# Binding a DUF2314 domain-containing protein

The target is a DUF2314 domain-containing protein from Gemmataceae.

Target sequence: MRRFAIPVLVLAVFMGCKKGSVKNVSADDSQMNAAIANARGSVNSFIAALQAPNPNRMDFGIKMAFTQGQHTEHMWLDDVTYDGKRFHGILKNQPEKVRNVRYGQRVFVAPSQISDWMYVENGKLVGGYTIRVLRDAMSPRERAEFDKSVSFRFD

Starting minibinder: MKPKLYDFEIELPDGARYEANVVGGILSIQSAVDDDEEVYDEIEDLMEAIADDAIDELEKDDDDEKEFEVEFGGKTYKIRVTVKELDSTVTEHL

Computed backbone of the complex, before any changes:
């Protein structure tokens, strides 16, 4: 009487590590602080675009600061909606420093508390003030690699 | 001078716990609130009412933490505030 044991197949899922670009920046960086101020000062134009039906606009995003311990980490929210008081979004970056939030978590943020906003119109990035500062600081080779990694244009 | 983080752990009467902080005089609610907008509003209102006094009490005693029981809106909350210096380096995702 032969018994055949079914081998337990351990599925090793290859997780392609497509990590978004992350930079460490001084809290006193004047270009980044100006970019954050510009994003905050123009947030009503983002709200107007978010709330106006337009098939040429997509990929609405909000960036905000998360703080835990001695760390500050600015991360992007996707699936953004606005209820007249706060943005609601889904955290779409994997935290590297903070542990009080996780990828895919739903988050609320007031317009005054954002650090950036973006959307894509006809394939072109609108907003993304902090993205532009960080990209401008890249070497030509690093910038070319970054531009390949995103689905939008800057010009 | 390094900026200070005032971290608030807030316990509601039902035992639910939330986190808010104040950096540079700016309040931010940092924890998930289970998609419940009413709870977010409750925490924001509480923090606007008590954050400055809690920070003043913490700094008066030169302690790095203090605990309070606070009555607000007919409810009793347990508040724990701590202070830490933030790292001068910030992590930015593109």

All structures and binding effects described here are computed predictions, and none has been measured.

## The binder's C-terminal strand

The first step is A16->E/H93->K. Binder A16 has no steady target contact, while H93 lies against target V22, E73, M75 and N93 and hydrogen-bonds to E73. The pair is inferior by the score, so the starting design remains the parent sequence. E16 makes no lasting contact either. K93 forms a salt bridge with target E96 but lets go of E73, suggesting that the new charge pair may not make up for the lost ring.

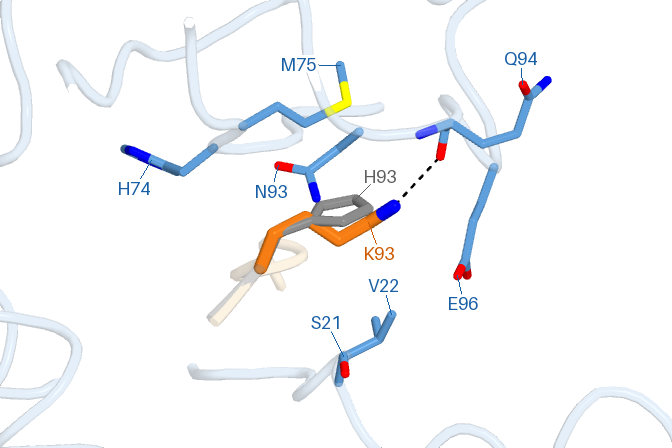
H93->K beside target V22, M75, N93 and E96, with the old side chain gray, the new one orange and target residues blue. These views use one predicted model apiece and draw its polar contacts as dashes; only those that persist from model to model count as bonds in the text.

E92->L/H93->R also replaces the neighboring glutamate, which rests on target V25, M32 and H74 and pairs with K63. This is computed to be unfavorable and is dropped. L92 keeps the packing but cannot form the salt bridge. R93 pairs with target E73, yet its backbone loses a hydrogen bond to W76. Either loss could matter.

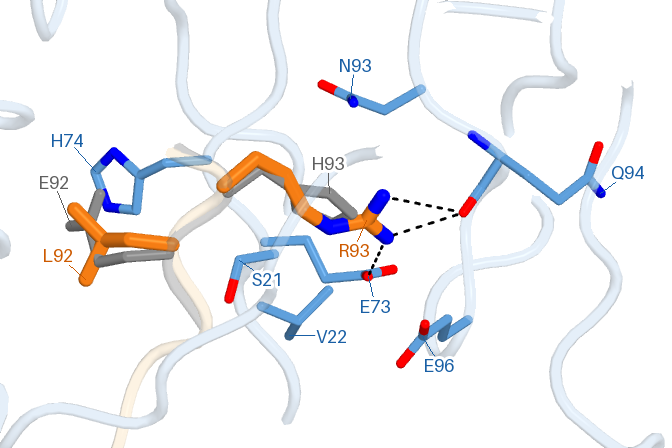
E92->L/H93->R near target V22, E73, H74 and N93.

## The flanks of the interface

Q30->V changes a binder loop residue that hydrogen-bonds to the backbone of target T67. The variant is superior by the score and becomes the parent sequence. V30 touches target N100 and bonds through its backbone to Q105, while binder E19 gains a hydrogen bond to N100. A compact, nonpolar side chain probably lets the loop settle closer to this patch.

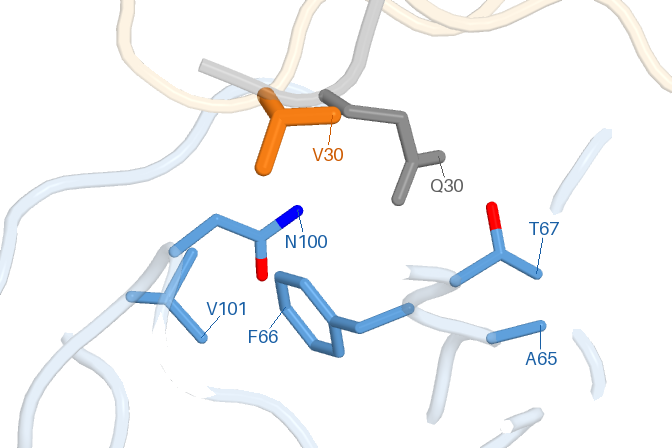
Q30->V with target F66, T67, N100 and V101.

E19->T/I26->S/D87->N alters that new partner of N100, an isoleucine lying against target Q113, and an aspartate backbone-paired with Q70. The combination is computed to be unfavorable and is not kept. N87 adds a hydrogen bond to Q70, but T19 loses N100 and S26 only grazes Q113. The two shorter side chains plausibly give up more than the asparagine gains.

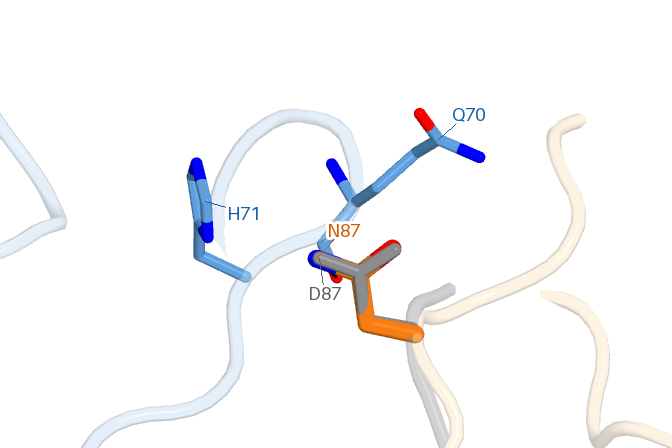
D87->N beside target Q70 and H71.

Next comes E44->D/L86->V/D87->T. In the binder's helix, E44 forms salt bridges with target K85 and R86, while loop residues L86 and D87 both touch Q70. By the score the result is far inferior, and the parent sequence stands. The binder shifts into a different pose, with D44 bonded to target S112 and both loop residues disengaged. Weakening two separate anchors at once may explain the move.

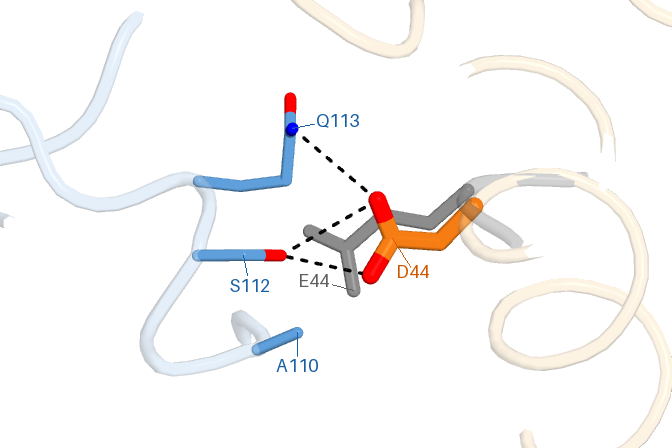
E44->D with target A110, S112 and Q113, the old binder overlaid on the new pose.

## The paired strand and nearby loops

In K84->H/H93->Y, the binder's lysine rests on target G69, and its histidine occupies the site lined by V22, E73, M75 and N93. This step is computed to be favorable and is carried forward. H84 simply retains G69. Y93 preserves the histidine's packing, adds target H74, and hydrogen-bonds to the backbone of Q94 and E96. The larger ring is the likelier contributor, although the two changes are not separated.

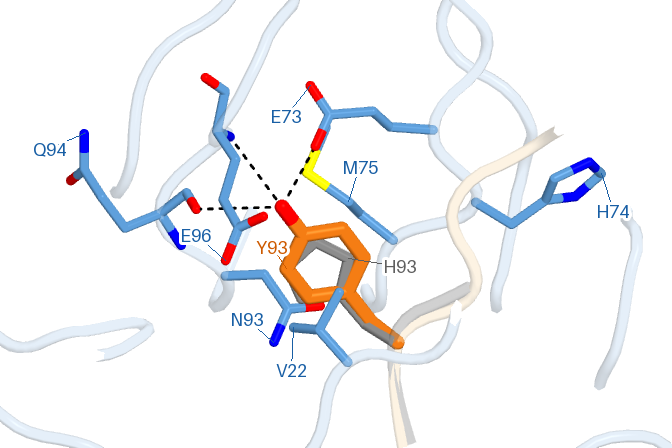
H93->Y among target V22, E73, H74, M75, Q94 and E96.

T91->E replaces a binder threonine that hydrogen-bonds to target N24 and K97, lies against E73, and pairs its backbone with T72 and H74. The change is computed to be strongly unfavorable and is discarded. No reliable binding arrangement emerges, so new contacts cannot be assigned. Repulsion from target E73, in the middle of the paired strand, is a plausible cause.

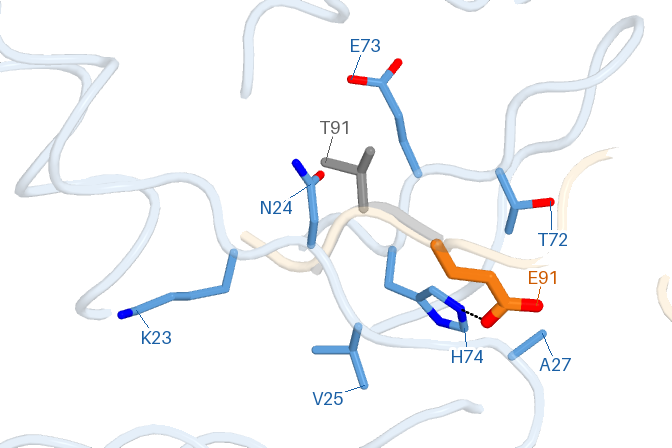
T91->E in the vicinity of target N24, T72, E73 and H74.

V33->Y/E85->K involves a binder valine that only brushes target Q105 and a glutamate whose backbone bonds to Q70. The variant is inferior to the parent sequence by the score and is set aside. K85 keeps the backbone bond, and Y33 spreads over target V101, V107 and F108. However, binder E19 loses N100 and D35 loses its salt bridge to R106. The bulky ring may gain its surface by displacing neighbors.

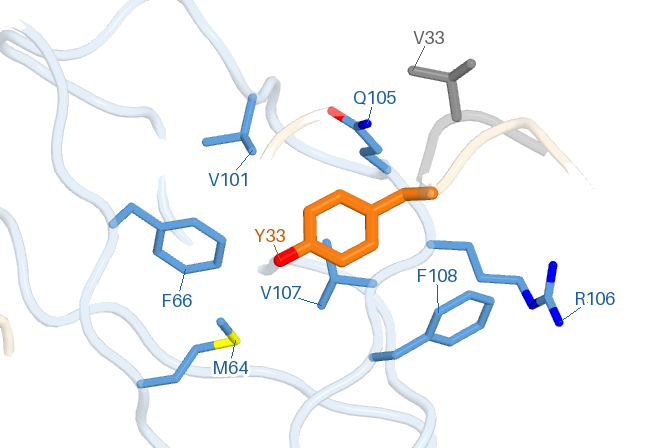
V33->Y against target V101, V107 and F108.

H84->F exchanges the binder ring resting on target G69 for a nonpolar one. The score is essentially unchanged, and histidine stays. F84 touches the same glycine, which suggests that this contact has little use for histidine's polar atoms.

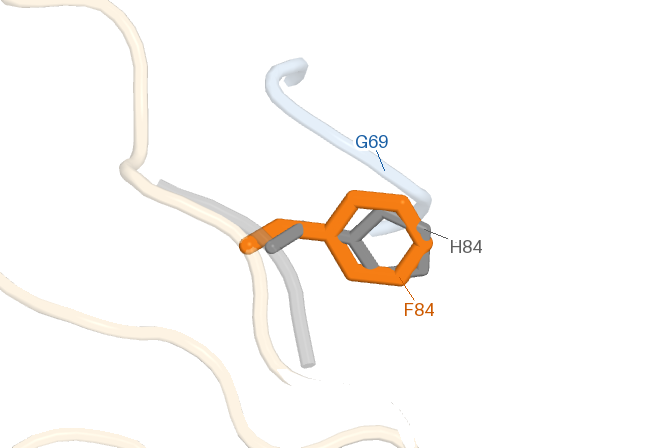
H84->F next to target G69.

D87->E lengthens the binder residue that lies against target Q70 and pairs with its backbone. The computed effect is neutral, and aspartate is retained. E87 keeps those contacts and reaches target H71, while binder D35 loses its bridge to R106. An extra hydrogen bond on an exposed loop may be worth little, since water competes for it.

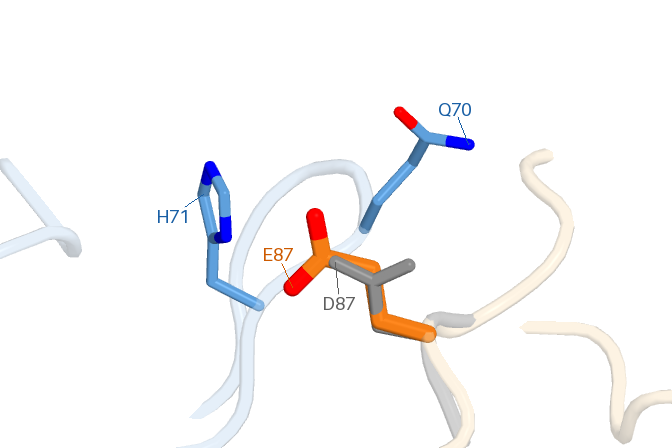
D87->E with target Q70 and H71.

## Around target N100 and the binder's helix

E19->N/Y93->I changes both the binder's hydrogen-bond partner for target N100 and the ring reaching toward Q94 and E96. The pair proves far inferior by the score and is not adopted. N19 has no stable partner. I93 keeps its backbone bonds and touches target G20, V22, M75 and W76, but loses E73, N93, Q94 and E96. A short, branched side chain seems unable to span the site, though position 19 may share the blame.

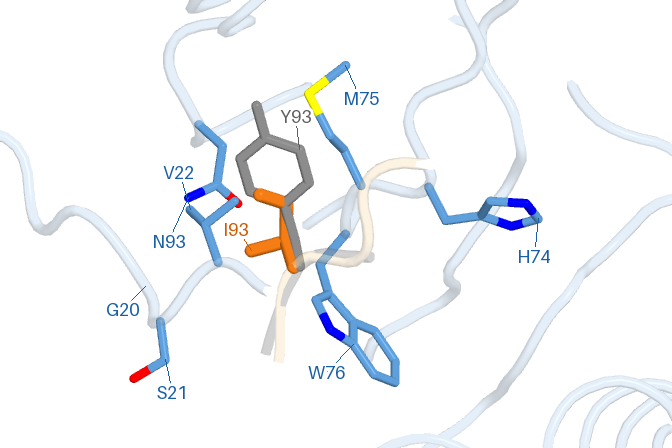
Y93->I among target G20, V22, M75, W76 and N93.

E37->N removes a charge from the binder's helix, where glutamate contacts target H88 and F108 but sits close to the like-charged D83. The variant is about level by the score, leaving the parent sequence in place. N37 hydrogen-bonds to target D83 and R86 instead. Relief from repulsion may roughly offset the contacts given up.

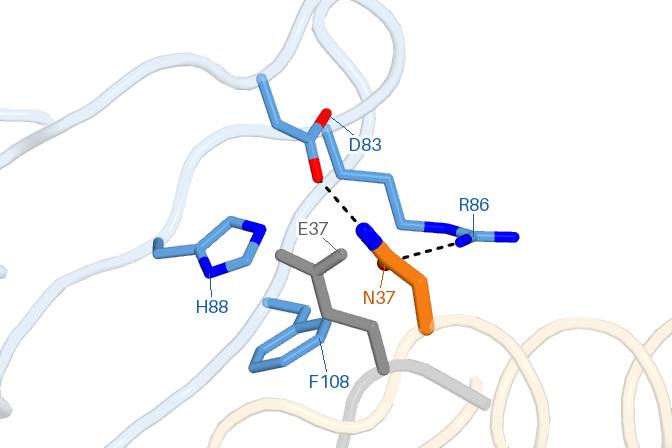
E37->N near target D83, R86, H88 and F108.

E19->K reverses the charge of the binder residue that leans on and hydrogen-bonds to target N100. On its own, this change is computed to be highly unfavorable, and it is rejected. Like threonine and asparagine before it, lysine makes no steady contact here. Losing N100 probably matters, but that one contact does not fully explain so large an effect.

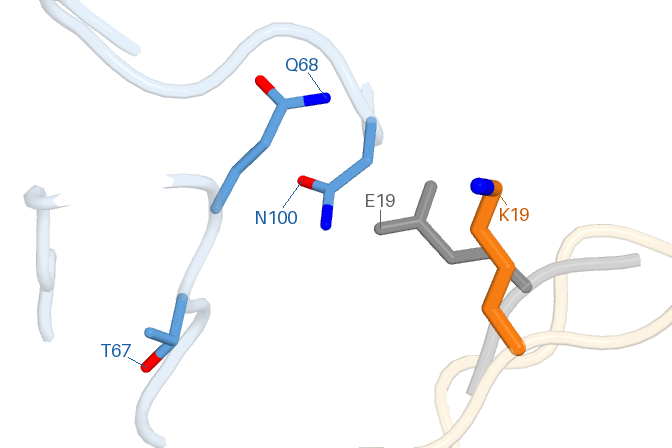
E19->K with target T67, Q68 and N100.

## Across the helix and strands

D41->T/L86->I/T91->Y touches three binder sites: the aspartate paired with target K85 and R86, the leucine on Q70, and the threonine bonded to N24 and K97. Together the changes are inferior by the score, and none is kept. T41 trades two salt bridges for a hydrogen bond to R86, and I86 makes only glancing contacts. Y91 keeps the strand paired and lies against target V22, N24, E73 and K97, but lacks threonine's side-chain hydrogen bonds. A large residue can apparently fit here, while the combined polar losses may account for the decline.

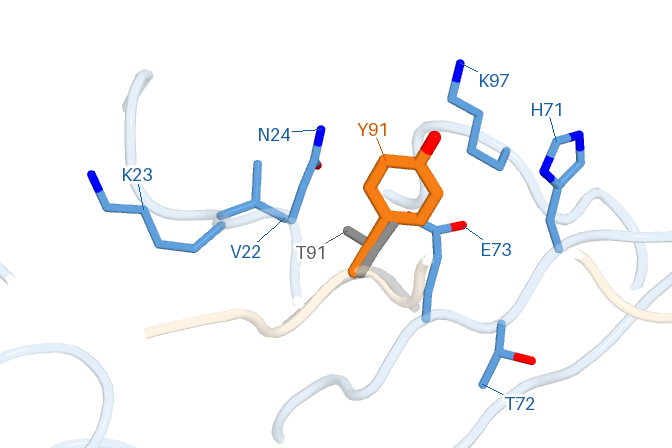
T91->Y beside target V22, N24, E73 and K97.

E19->F/E37->P/S88->N replaces the binder glutamate on target N100, the glutamate near D83, H88 and F108, and a serine backbone-paired with A27. The combination is computed to be favorable and becomes the parent sequence. F19 keeps the N100 contact without a hydrogen bond. P37 rests on F108 with no charge to oppose D83, and N88 adds a hydrogen bond to target S26. Binder D7 also gains contacts with Q68 and G69. Each change could help, but none can be credited alone.

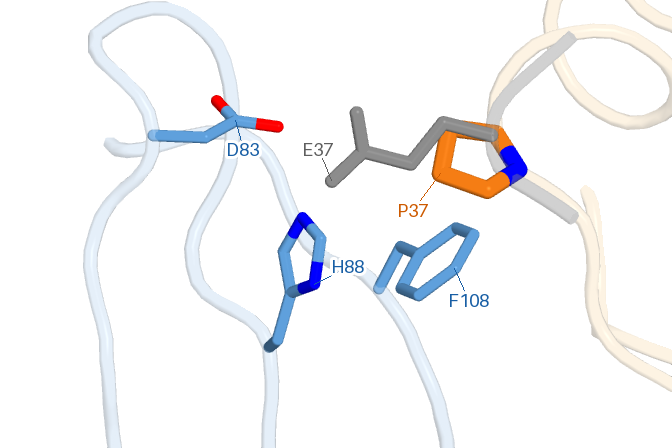
E37->P with target D83, H88 and F108.

## The binder's two ends

E92->Y replaces the glutamate that pairs with target K63 and lies along V25, M32, H74 and L134. The score scarcely moves, so E92 stays. Tyrosine gives up K63 and L134 but reaches I36 and hydrogen-bonds to H74. These gains appear to balance the losses, so the salt bridge looks replaceable.

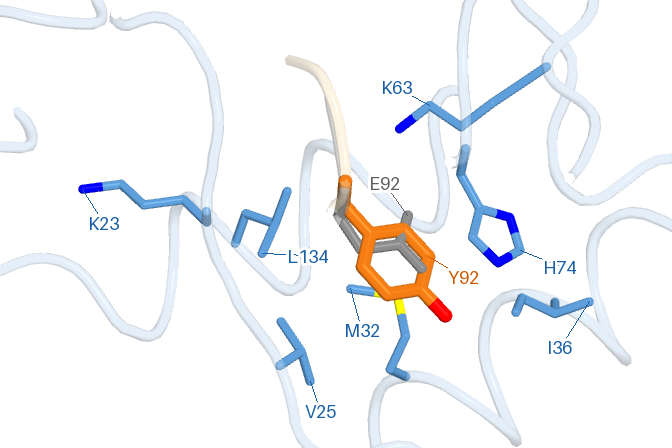
E92->Y among target V25, M32, I36, K63 and H74.

Y93->F removes the hydroxyl from the binder ring that hydrogen-bonds to target E73, Q94 and E96. This is computed to be neutral, and the parent sequence keeps tyrosine. F93 loses those bonds but preserves the packing and backbone pairing, and also lies against E96. The ring's shape therefore seems to matter more than its hydroxyl.

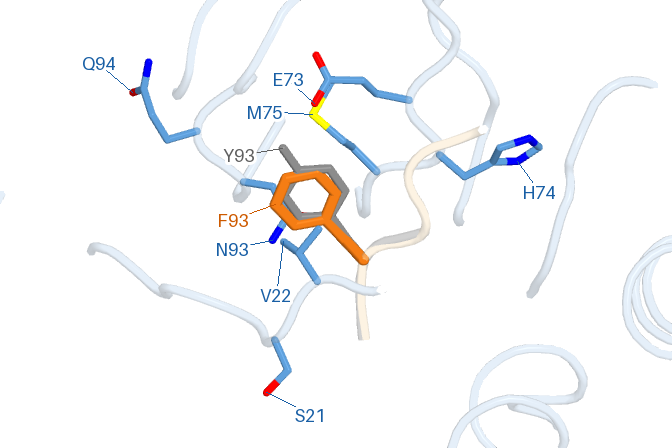
Y93->F surrounded by target V22, E73, H74, M75 and N93.

L5->S shrinks a residue in the binder's first strand that rests on target T67 and G69. The variant is superior by the score and is kept. S5 only skims those residues, while binder N21 now lies against T67. A small polar side chain may let this edge sit more comfortably, though the contacts offer no clear explanation.

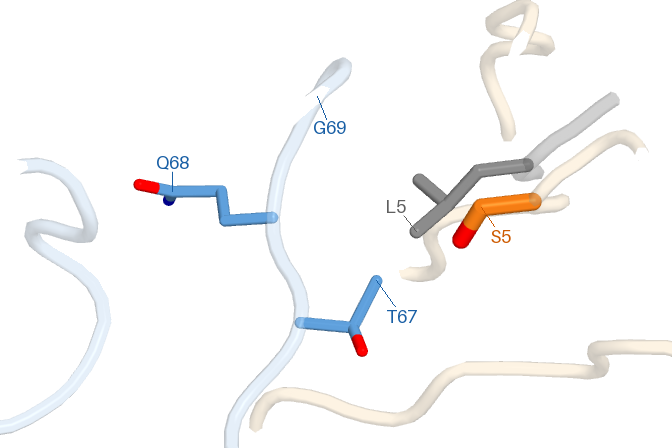
L5->S beside target T67, Q68 and G69.

## The whole interface

The best design overall carries L5->S/E19->F/Q30->V/E37->P/K84->H/S88->N/H93->Y. It is far superior to the start by the score, and its interface is predicted with confidence.

Final sequence: MKPKSYDFEIELPDGARYFANVVGGILSIVSAVDDDPEVYDEIEDLMEAIADDAIDELEKDDDDEKEFEVEFGGKTYKIRVTVHELDNTVTEYL

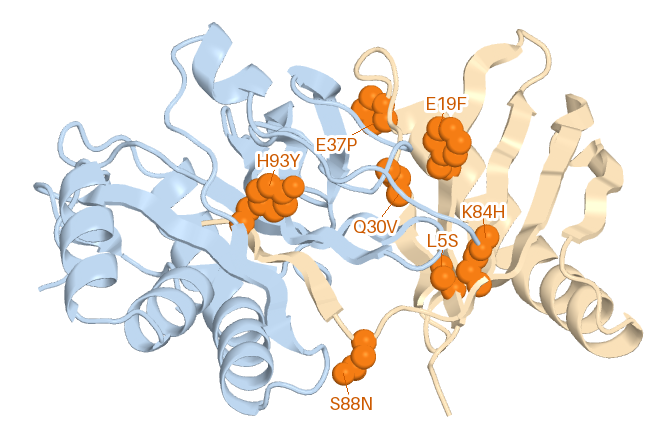
The final complex, with the target pale blue, the binder pale orange and side chains that differ from the start as orange spheres.

The predictions favor a binder whose C-terminal residues, 90 to 94, pair through their backbone with two target segments, S21 to V25 and T72 to W76. Along this strand they favor threonine at 91, glutamate or tyrosine at 92, and an aromatic ring at 93, where tyrosine and phenylalanine do equally well. Binder L94, never varied, covers the target's hydrophobic I131, L134 and F146.

On the flanks, the favored designs keep acidic D41 and E44 facing target K85 and R86, and L86 and D87 against Q70, although these positions were mostly varied in combination. They have a compact valine at 30, a small serine at 5, and a side chain at 19 that stays on target N100, as glutamate and phenylalanine do. Positions 37 and 84 appear more tolerant, and position 87 accepts either acid.

The clearest things to avoid, according to the predictions, are glutamate at binder position 91 and lysine at 19. Evidence from combined changes also argues against lysine, arginine or isoleucine at 93, and against shortening the helix's acidic anchor at 44 while disturbing the loop that holds target Q70.